Editing an antibody Fv against 50S ribosomal protein L21e

The target, 50S ribosomal protein L21e: MIGLSRLIKEYEVGEKVAIKIDPSVHKRRPHRRYQGKIGTIVEKRGRAYVVEISVGRRKVRKIICGREHIRGVS

The starting Fv, numbered sequentially along each chain: VH: EVQLQQSGAEVVRSGASVKLSCTASGFSVSDYYIHWVKQRPEKGLEWIGWIHSDGNKVYVPKFQGKATMTADTSSNTAYLQLSSLTSEDTAVYYCNATRSADGDGDDYWGQGTLVTVSA VL: DIVMTQSQKFMSTSVGDRVSITCKASQNVNNFLAWYQQKPGQSPKLMIYSATNRQTGVPDRFTGSGSGTDFTLTISNMQSEDLADYFCQQRFKPPLTFGAGTKLELK

The predicted pose of the binder on its target:
Amino acid sequence: MIGLSRLIKEYEVGEKVAIKIDPSVHKRRPHRRYQGKIGTIVEKRGRAYVVEISVGRRKVRKIICGREHIRGVS
Amino acid sequence: EVQLQQSGAEVVRSGASVKLSCTASGFSVSDYYIHWVKQRPEKGLEWIGWIHSDGNKVYVPKFQGKATMTADTSSNTAYLQLSSLTSEDTAVYYCNATRSADGDGDDYWGQGTLVTVSA
Amino acid sequence: DIVMTQSQKFMSTSVGDRVSITCKASQNVNNFLAWYQQKPGQSPKLMIYSATNRQTGVPDRFTGSGSGTDFTLTISNMQSEDLADYFCQQRFKPPLTFGAGTKLELK
């Protein structure tokens, strides 16, 4: 069972996060193409975050991720 | 040709405010993070914060209340307002544009604006 | 705040030398580390992003290495146009702090 501290962690705007999709949670799930990508929190939306990911030269994507689908980078 | 053109040097009185400008050519400020960086010879480079047209703003805490960042997409210009000026605010101020928050890819700098605060 | 330390304020070098400039972060910044070059009277110029990637137009004699907390910018076959201040910046989290700089000087 995934630890509860990870489920309640708050992230700040500007913080780096890794996309790690929780297969048991369908709500606010990012597309699987983003699995394992590192992005930057650019906005908080309730229990979800807007994460910016660089996907090529001069290209970025902003995706909505529930907190269950992100992890801190350390 | 890509360029960030900053406003000219300023000499301002202690206690006053100043508004610096940074105008982009060759790209839209709305697609970029506009950073502001303070440089004093003895203190090195200090990151003030960033602004993006999506509403994303981050300030270093010591600059909250001192600095106000805005952007005007119709004139393709970002602004830095500095208030309640003291001698500690005498510095060169750069604008810097990055495509992403993590800084991958494009990295453009203005030529810098010298602000001199007089008593 | 993440403190970026460049322990060498000045480095004496000669044309043709191999020069290594170091930068240490006070906490893990993964690979979110940039190297800048600045010459007198000029704006900073990005040389290396993501710790190891050369920015477009940067000569291949510039090499970035390291991850986590310890980073190095290496200049092989140093040229006279490489005499400048070099500083690191972490881009891991705000405030996006800079090192104090290392100035390359001729012997």

Every structure and every effect on binding described here was predicted by computer, and none was measured.

Trial 1. Heavy Arg99Tyr, in CDR-H3, performed on a par with the starting design in silico. The arginine had rested against target Arg58 and hydrogen-bonded to its backbone. Tyrosine gave up that bond but lay against both Arg58 and Val60, while heavy Asp102 gained a salt bridge to target Lys16. Gains and losses may have cancelled, and the starting design remained the current lead.

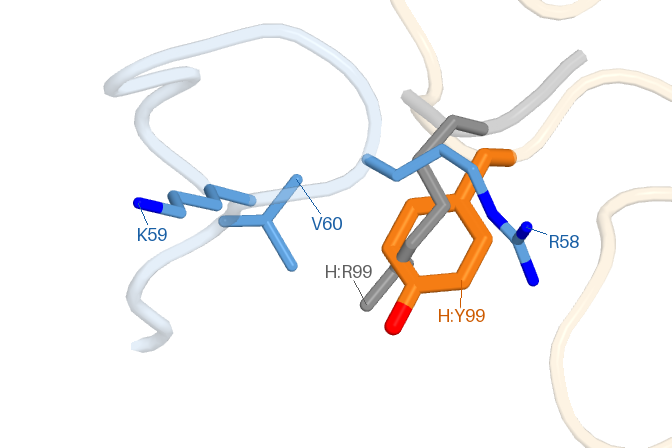
Heavy Arg99Tyr beside target Arg58, Lys59 and Val60, with the old side chain in gray, the new one in orange and target residues in blue. Here and below, any dashes link polar atoms that lie close in one sampled model; the text counts only contacts that most of the models share.

Trial 2. Heavy Ser100Asp with heavy Ala101Asn, both in CDR-H3, underperformed the current lead by a wide margin in silico. Ser100 had grazed target Glu52, Ser54 and Val60, while Ala101 had sat against Thr40 and hydrogen-bonded through its backbone to Glu52. The variant could not be placed reliably. An acid near Glu52 or crowding at Thr40 could have been responsible.

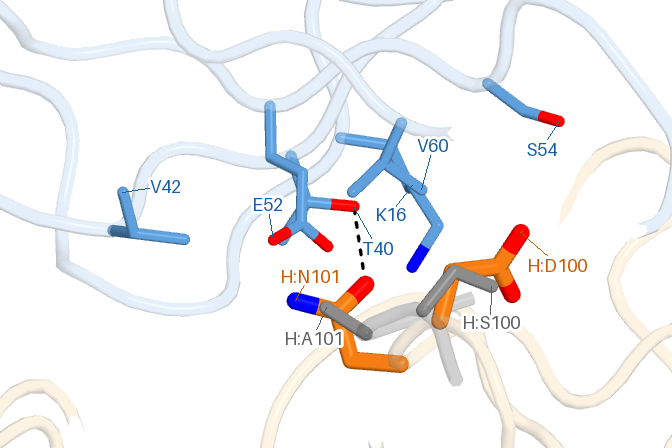
Heavy Ser100Asp and Ala101Asn with target Lys16, Thr40, Val42, Glu52, Ser54 and Val60.

Trial 3. Heavy Arg99Phe badly underperformed in silico. No dependable binding mode emerged to replace the arginine's contacts with target Arg58. Phenylalanine differs from the tolerated tyrosine only by a hydroxyl, so a ring here may need some polarity, although the contacts did not show why.

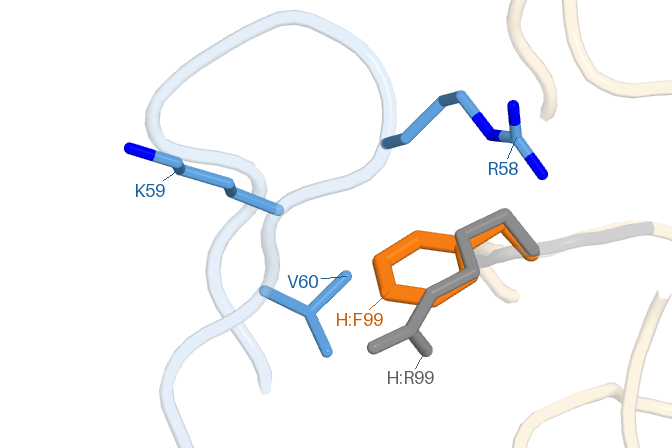
Heavy Arg99Phe overlaid on the earlier design's pose, with target Arg58, Lys59 and Val60.

Trial 4. With light Phe32Asp, in CDR-L1, the design fell far behind the current lead in silico. The ring had covered target Lys16 and Ile38, and without it the complex was uncertain. Aspartate could in principle pair with lysine, but it offers little to the lysine's hydrocarbon stem or to an isoleucine, which suggests that nonpolar cover mattered more.

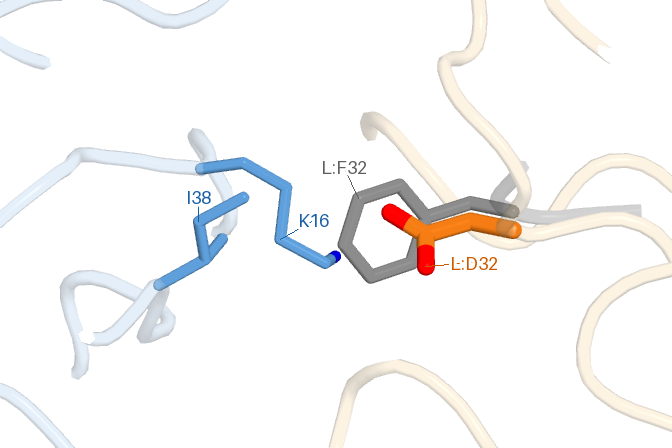
Light Phe32Asp overlaid on the earlier design's pose, with target Lys16 and Ile38.

Trial 5. Heavy His52Asn, in CDR-H2, outperformed the starting design in silico and became the current lead. Both side chains only brushed target Lys62, but the surroundings changed. Heavy Tyr33 gained contact with target Val42, heavy Asn56 reached Glu43, and heavy Trp50 shifted from Gly14 to Val13, while light Asn30 left Val73. The smaller residue may have let its neighbours settle against the target's valines.

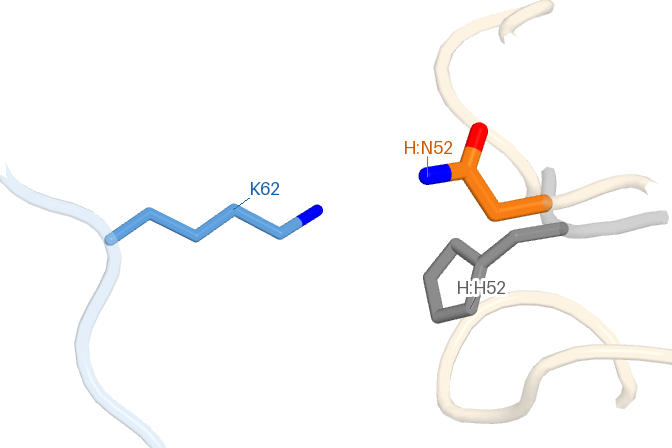
Heavy His52Asn beside target Lys62.

Trial 6. Combining heavy Val58Lys, in CDR-H2, with heavy Arg99Gln gave a design that underperformed in silico. Lysine kept little of the valine's contact with target Val13, and glutamine only skimmed target Arg58, without the backbone hydrogen bond. The contacts with target Val13, Val42 and Glu43 gained in trial 5 also disappeared. A charged side chain probably suited the Val13 patch poorly, but either edit could have caused the decline.

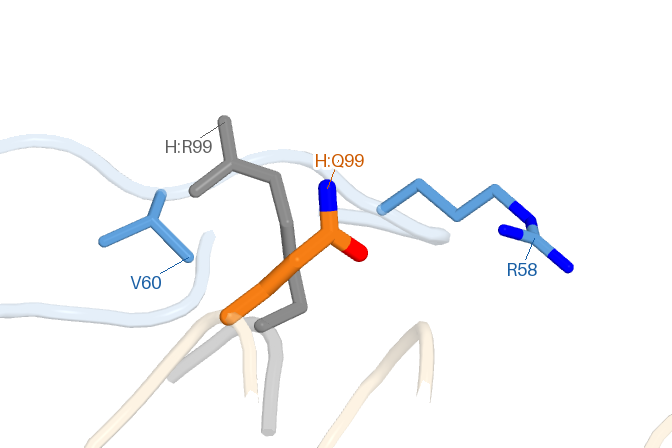
Heavy Arg99Gln with target Arg58 and Val60.

Trial 7. Heavy Asn56Ser, in CDR-H2, and light Lys93Leu, in CDR-L3, together underperformed severely in silico. Serine traded the asparagine's contact with target Glu43 for a hydrogen bond to the backbone of Val42, and heavy Trp50 slipped from target Val13 back to Gly14. Light 93 stayed peripheral, grazing target Glu15 instead of Gly14. The new bond evidently did not make up for the lost packing or the removal of a positive charge near Glu15.

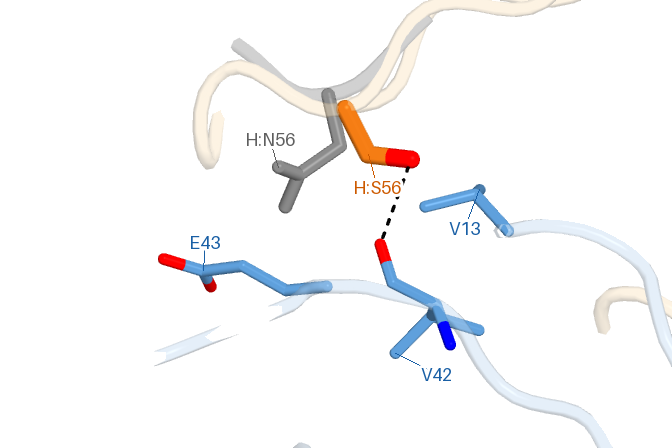
Heavy Asn56Ser with target Val13, Val42 and Glu43.

Trial 8. Heavy Ser100Met plus light Lys93Tyr came out well below the current lead, a large underperformance in silico. Both residues touched more of the target than before: methionine spread across Glu52, Ile53, Ser54 and Val60, and tyrosine leaned on Glu15. However, heavy Asp54 lost its salt bridge to target Lys62, heavy Ala101 left Thr40, and light Asn28 lost its hydrogen bond to the Ser74 backbone. The added bulk may have displaced more useful contacts than it made.

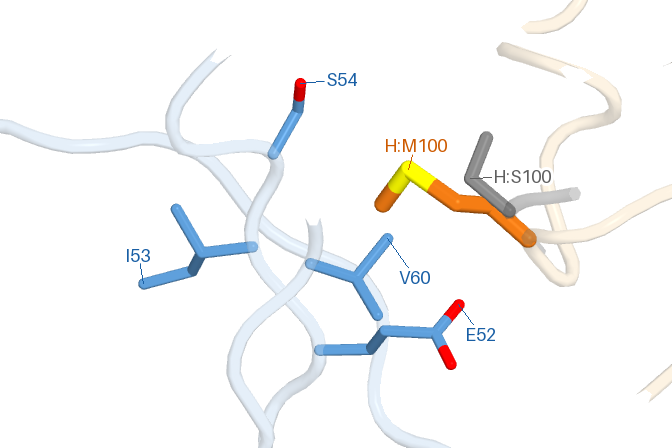
Heavy Ser100Met with target Glu52, Ile53, Ser54 and Val60.

Trial 9. Heavy Gly103Leu, in CDR-H3, with light Phe92Leu, in CDR-L3, outperformed in silico, and both edits entered the current lead. Heavy 103 made no lasting target contact before or after. Light Leu92 kept the packing on target Lys16 and Val73 and hydrogen-bonded to Lys16 backbone to backbone, so a ring appeared unnecessary there. Heavy Asp102 gained packing and a salt bridge with Lys16, though heavy Arg99 now sat near the like charge of target Arg58. Replacing glycine may have steadied CDR-H3, but neither edit was tested alone.

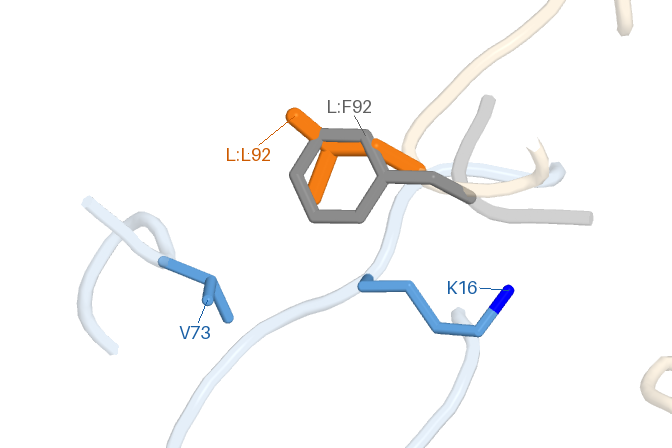
Light Phe92Leu with target Lys16 and Val73.

Trial 10. Heavy Ala101Lys and Asp106Glu, joined by light Phe32Leu and Leu92Ile, greatly underperformed in silico. All the original residues had been engaged: Ala101 with target Thr40 and Glu52, Asp106 in a salt bridge with Arg58, and the light-chain pair around Lys16 and Val73. No trustworthy pose resulted, so the loss could not be traced to one edit. Even the conservative swaps altered reach or branching, which may have mattered at close-fitting sites.

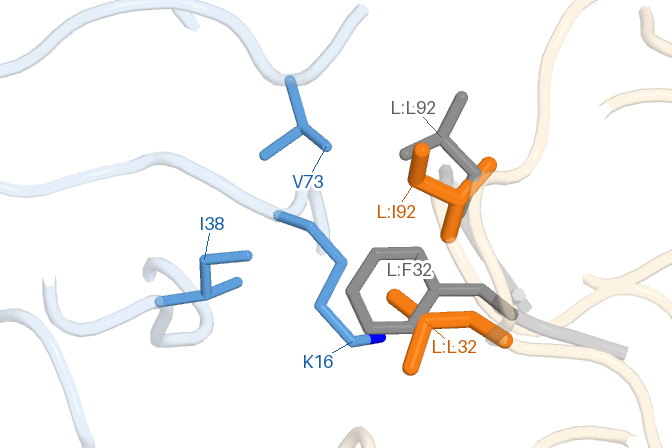
Light Leu92Ile and Phe32Leu overlaid on the earlier design's pose, with target Lys16, Ile38 and Val73.

Trial 11. A steep underperformance in silico followed heavy Asn56Thr with heavy Arg99Ser. Asn56 had both packed against and hydrogen-bonded to target Glu43, whereas threonine merely brushed Val13 and Val42. Serine removed the like-charge pairing with target Arg58 but put no contact in its place. Heavy Tyr33 and Trp50 also came off target Val42, and heavy Ala101 off Thr40. As in trial 7, a short hydroxyl side chain at heavy 56 seemed unable to reach Glu43.

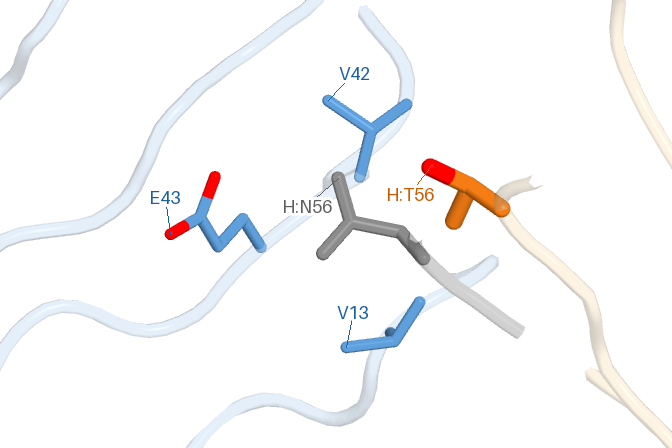
Heavy Asn56Thr with target Val13, Val42 and Glu43.

Trial 12. Heavy Tyr32Ile, in CDR-H1, paired with light Phe32Asp, trailed the current lead by a long way in silico. Isoleucine could not supply the tyrosine's hydrogen bond to target Arg58. The aspartate did form a salt bridge with target Lys16, but the ring's contacts with Ile38 and Val73 vanished. Light Arg91 also lost its backbone hydrogen bond to Lys16, and light Leu92 left Val73. Read alongside trial 4, this suggested that a charge pair was a poor substitute for the ring.

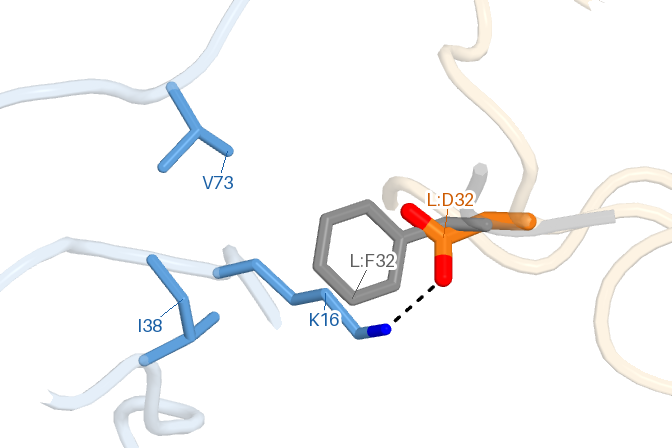
Light Phe32Asp with target Lys16, Ile38 and Val73.

Trial 13. Light Thr56Ser, in CDR-L2, made no appreciable difference in silico and was not kept. Thr56 had hydrogen-bonded to target Arg57 in the starting design, but it had no persistent contact in the current lead, and neither did serine. Losing a methyl group at the edge of the interface probably changed little.

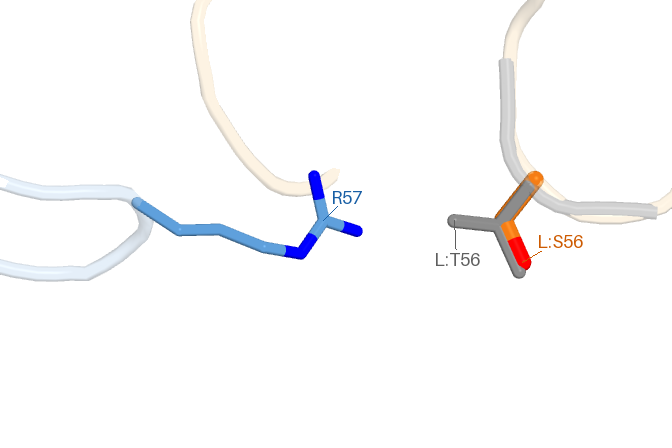
Light Thr56Ser with target Arg57.

Trial 14. Heavy Thr98Gln and Arg99Tyr, together with light Arg91Asn and Leu96Phe, outperformed in silico and were all carried into the current lead. Tyr99 packed against target Arg58, replacing a like-charge pairing, and Phe96 in CDR-L3 reached target Gly14, which leucine had not steadily touched. Asn91 preserved the backbone hydrogen bond to target Lys16 while removing a positive charge near it. Gln98, like the threonine, made no regular contact, and heavy Ala101 added packing on target Glu52. Less repulsion and fuller packing plausibly helped, but credit could not be divided, and Arg99Tyr alone had been neutral in trial 1.

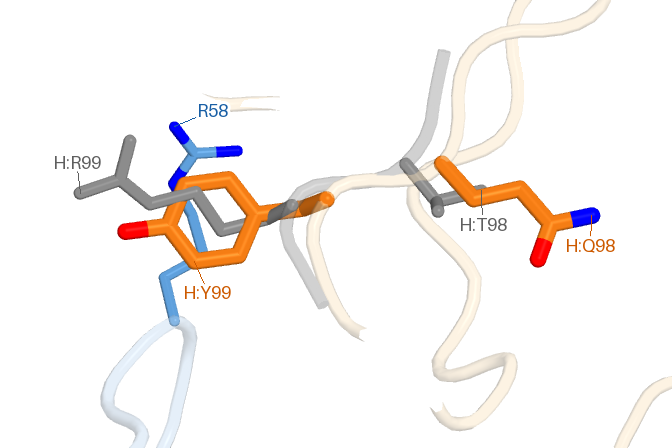
Heavy Arg99Tyr and Thr98Gln with target Arg58.

Trial 15. Heavy Val58Ile with light Asn28Thr, in CDR-L1, underperformed in silico. Isoleucine lay against target Val13 as valine had, but threonine lost the asparagine's contact with Ser74. New hydrogen bonds ran from heavy Asp104 to target Ser54 and from light Asn30 to the Ser74 backbone. These apparently did not offset the other losses, which included heavy Asp102's salt bridge to target Lys16 and heavy Ala101's packing on Glu52.

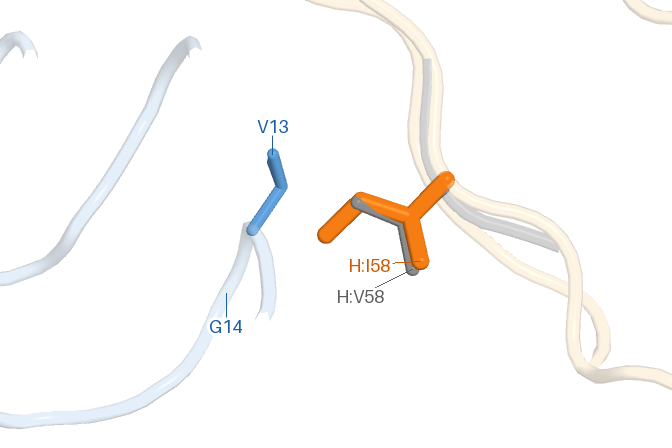
Heavy Val58Ile with target Val13 and Gly14.

Trial 16. On its own, light Lys93Pro underperformed drastically in silico. The lysine had rested against target Glu15, and the proline variant had no well-defined position on the target. Proline removes the charge and restricts the backbone, so it may have distorted the stretch where light 91 and 92 bonded to target Lys16. The leucine and tyrosine variants had also lacked the charge and fared poorly, though each carried another edit.

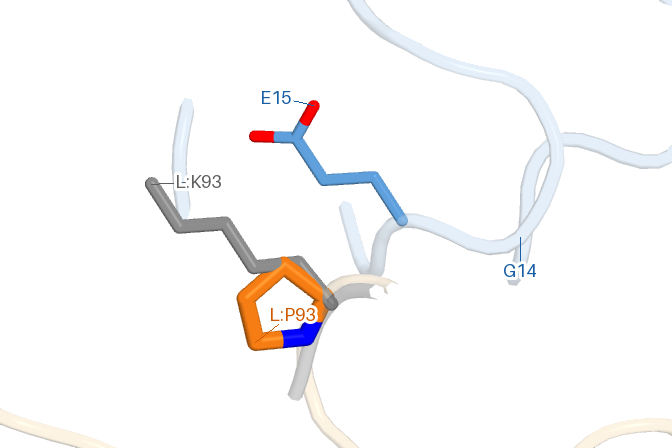
Light Lys93Pro overlaid on the earlier design's pose, with target Gly14 and Glu15.

Trial 17. Heavy Ala101Ser underperformed the current lead in silico. Serine stayed against target Thr40 and added a hydrogen bond to it, but lost both the packing and the backbone hydrogen bond that alanine had made with Glu52. Heavy Asn56 also came away from target Glu43, and heavy Asp102 no longer packed on Lys16. Satisfying the new hydroxyl may have pulled the loop out of a better position.

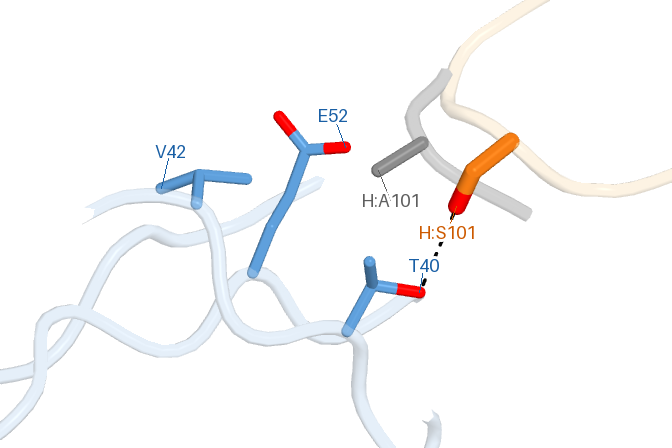
Heavy Ala101Ser with target Thr40, Val42 and Glu52.

The best design overall was the one from trial 14, which far outperformed the start in silico and had a confidently predicted interface. It carried heavy His52Asn, Thr98Gln, Arg99Tyr and Gly103Leu, and light Arg91Asn, Phe92Leu and Leu96Phe.

Its sequence: VH: EVQLQQSGAEVVRSGASVKLSCTASGFSVSDYYIHWVKQRPEKGLEWIGWINSDGNKVYVPKFQGKATMTADTSSNTAYLQLSSLTSEDTAVYYCNAQYSADLDGDDYWGQGTLVTVSA VL: DIVMTQSQKFMSTSVGDRVSITCKASQNVNNFLAWYQQKPGQSPKLMIYSATNRQTGVPDRFTGSGSGTDFTLTISNMQSEDLADYFCQQNLKPPFTFGAGTKLELK

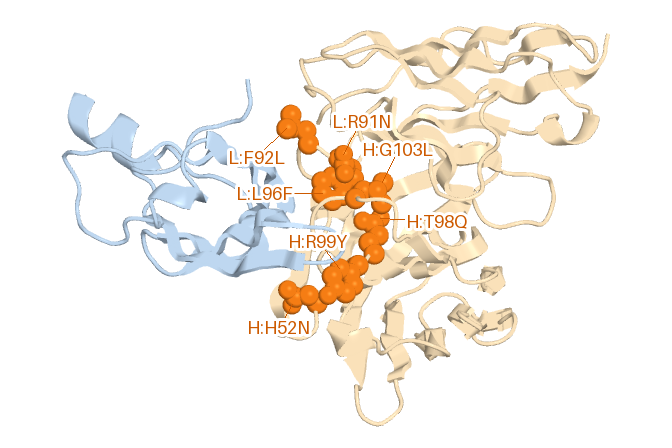
The whole final complex, with the target in pale blue, the binder in pale orange and side chains that differ from the start as orange spheres.

For this target, the predictions favored surrounding Lys16 with several kinds of contact: an aromatic ring at light 32 that also covered Ile38, a leucine at light 92 that also reached Val73, backbone hydrogen bonds from light 91 and 92, and an acid at heavy 102. Nearby, the best design set light Pro94 and Phe96 against target Gly14 and kept light Lys93 beside Glu15.

On the heavy chain, the predictions favored nonpolar or aromatic side chains at 33, 50 and 58 over target Val13 and Val42, asparagines at 52 and 56, and alanine at 101 against Thr40 and Glu52. Target Arg58 was met by tyrosines at heavy 32 and 99 and by heavy Asp106, while heavy Asp54 paired with Lys62.

Single edits argued against aspartate at light 32, proline at light 93, phenylalanine at heavy 99 and serine at heavy 101. Combined edits cautioned, less firmly, against enlarging heavy 100 or 101 and shortening heavy 56. A new hydrogen bond or salt bridge was generally not predicted to repay the loss of established packing.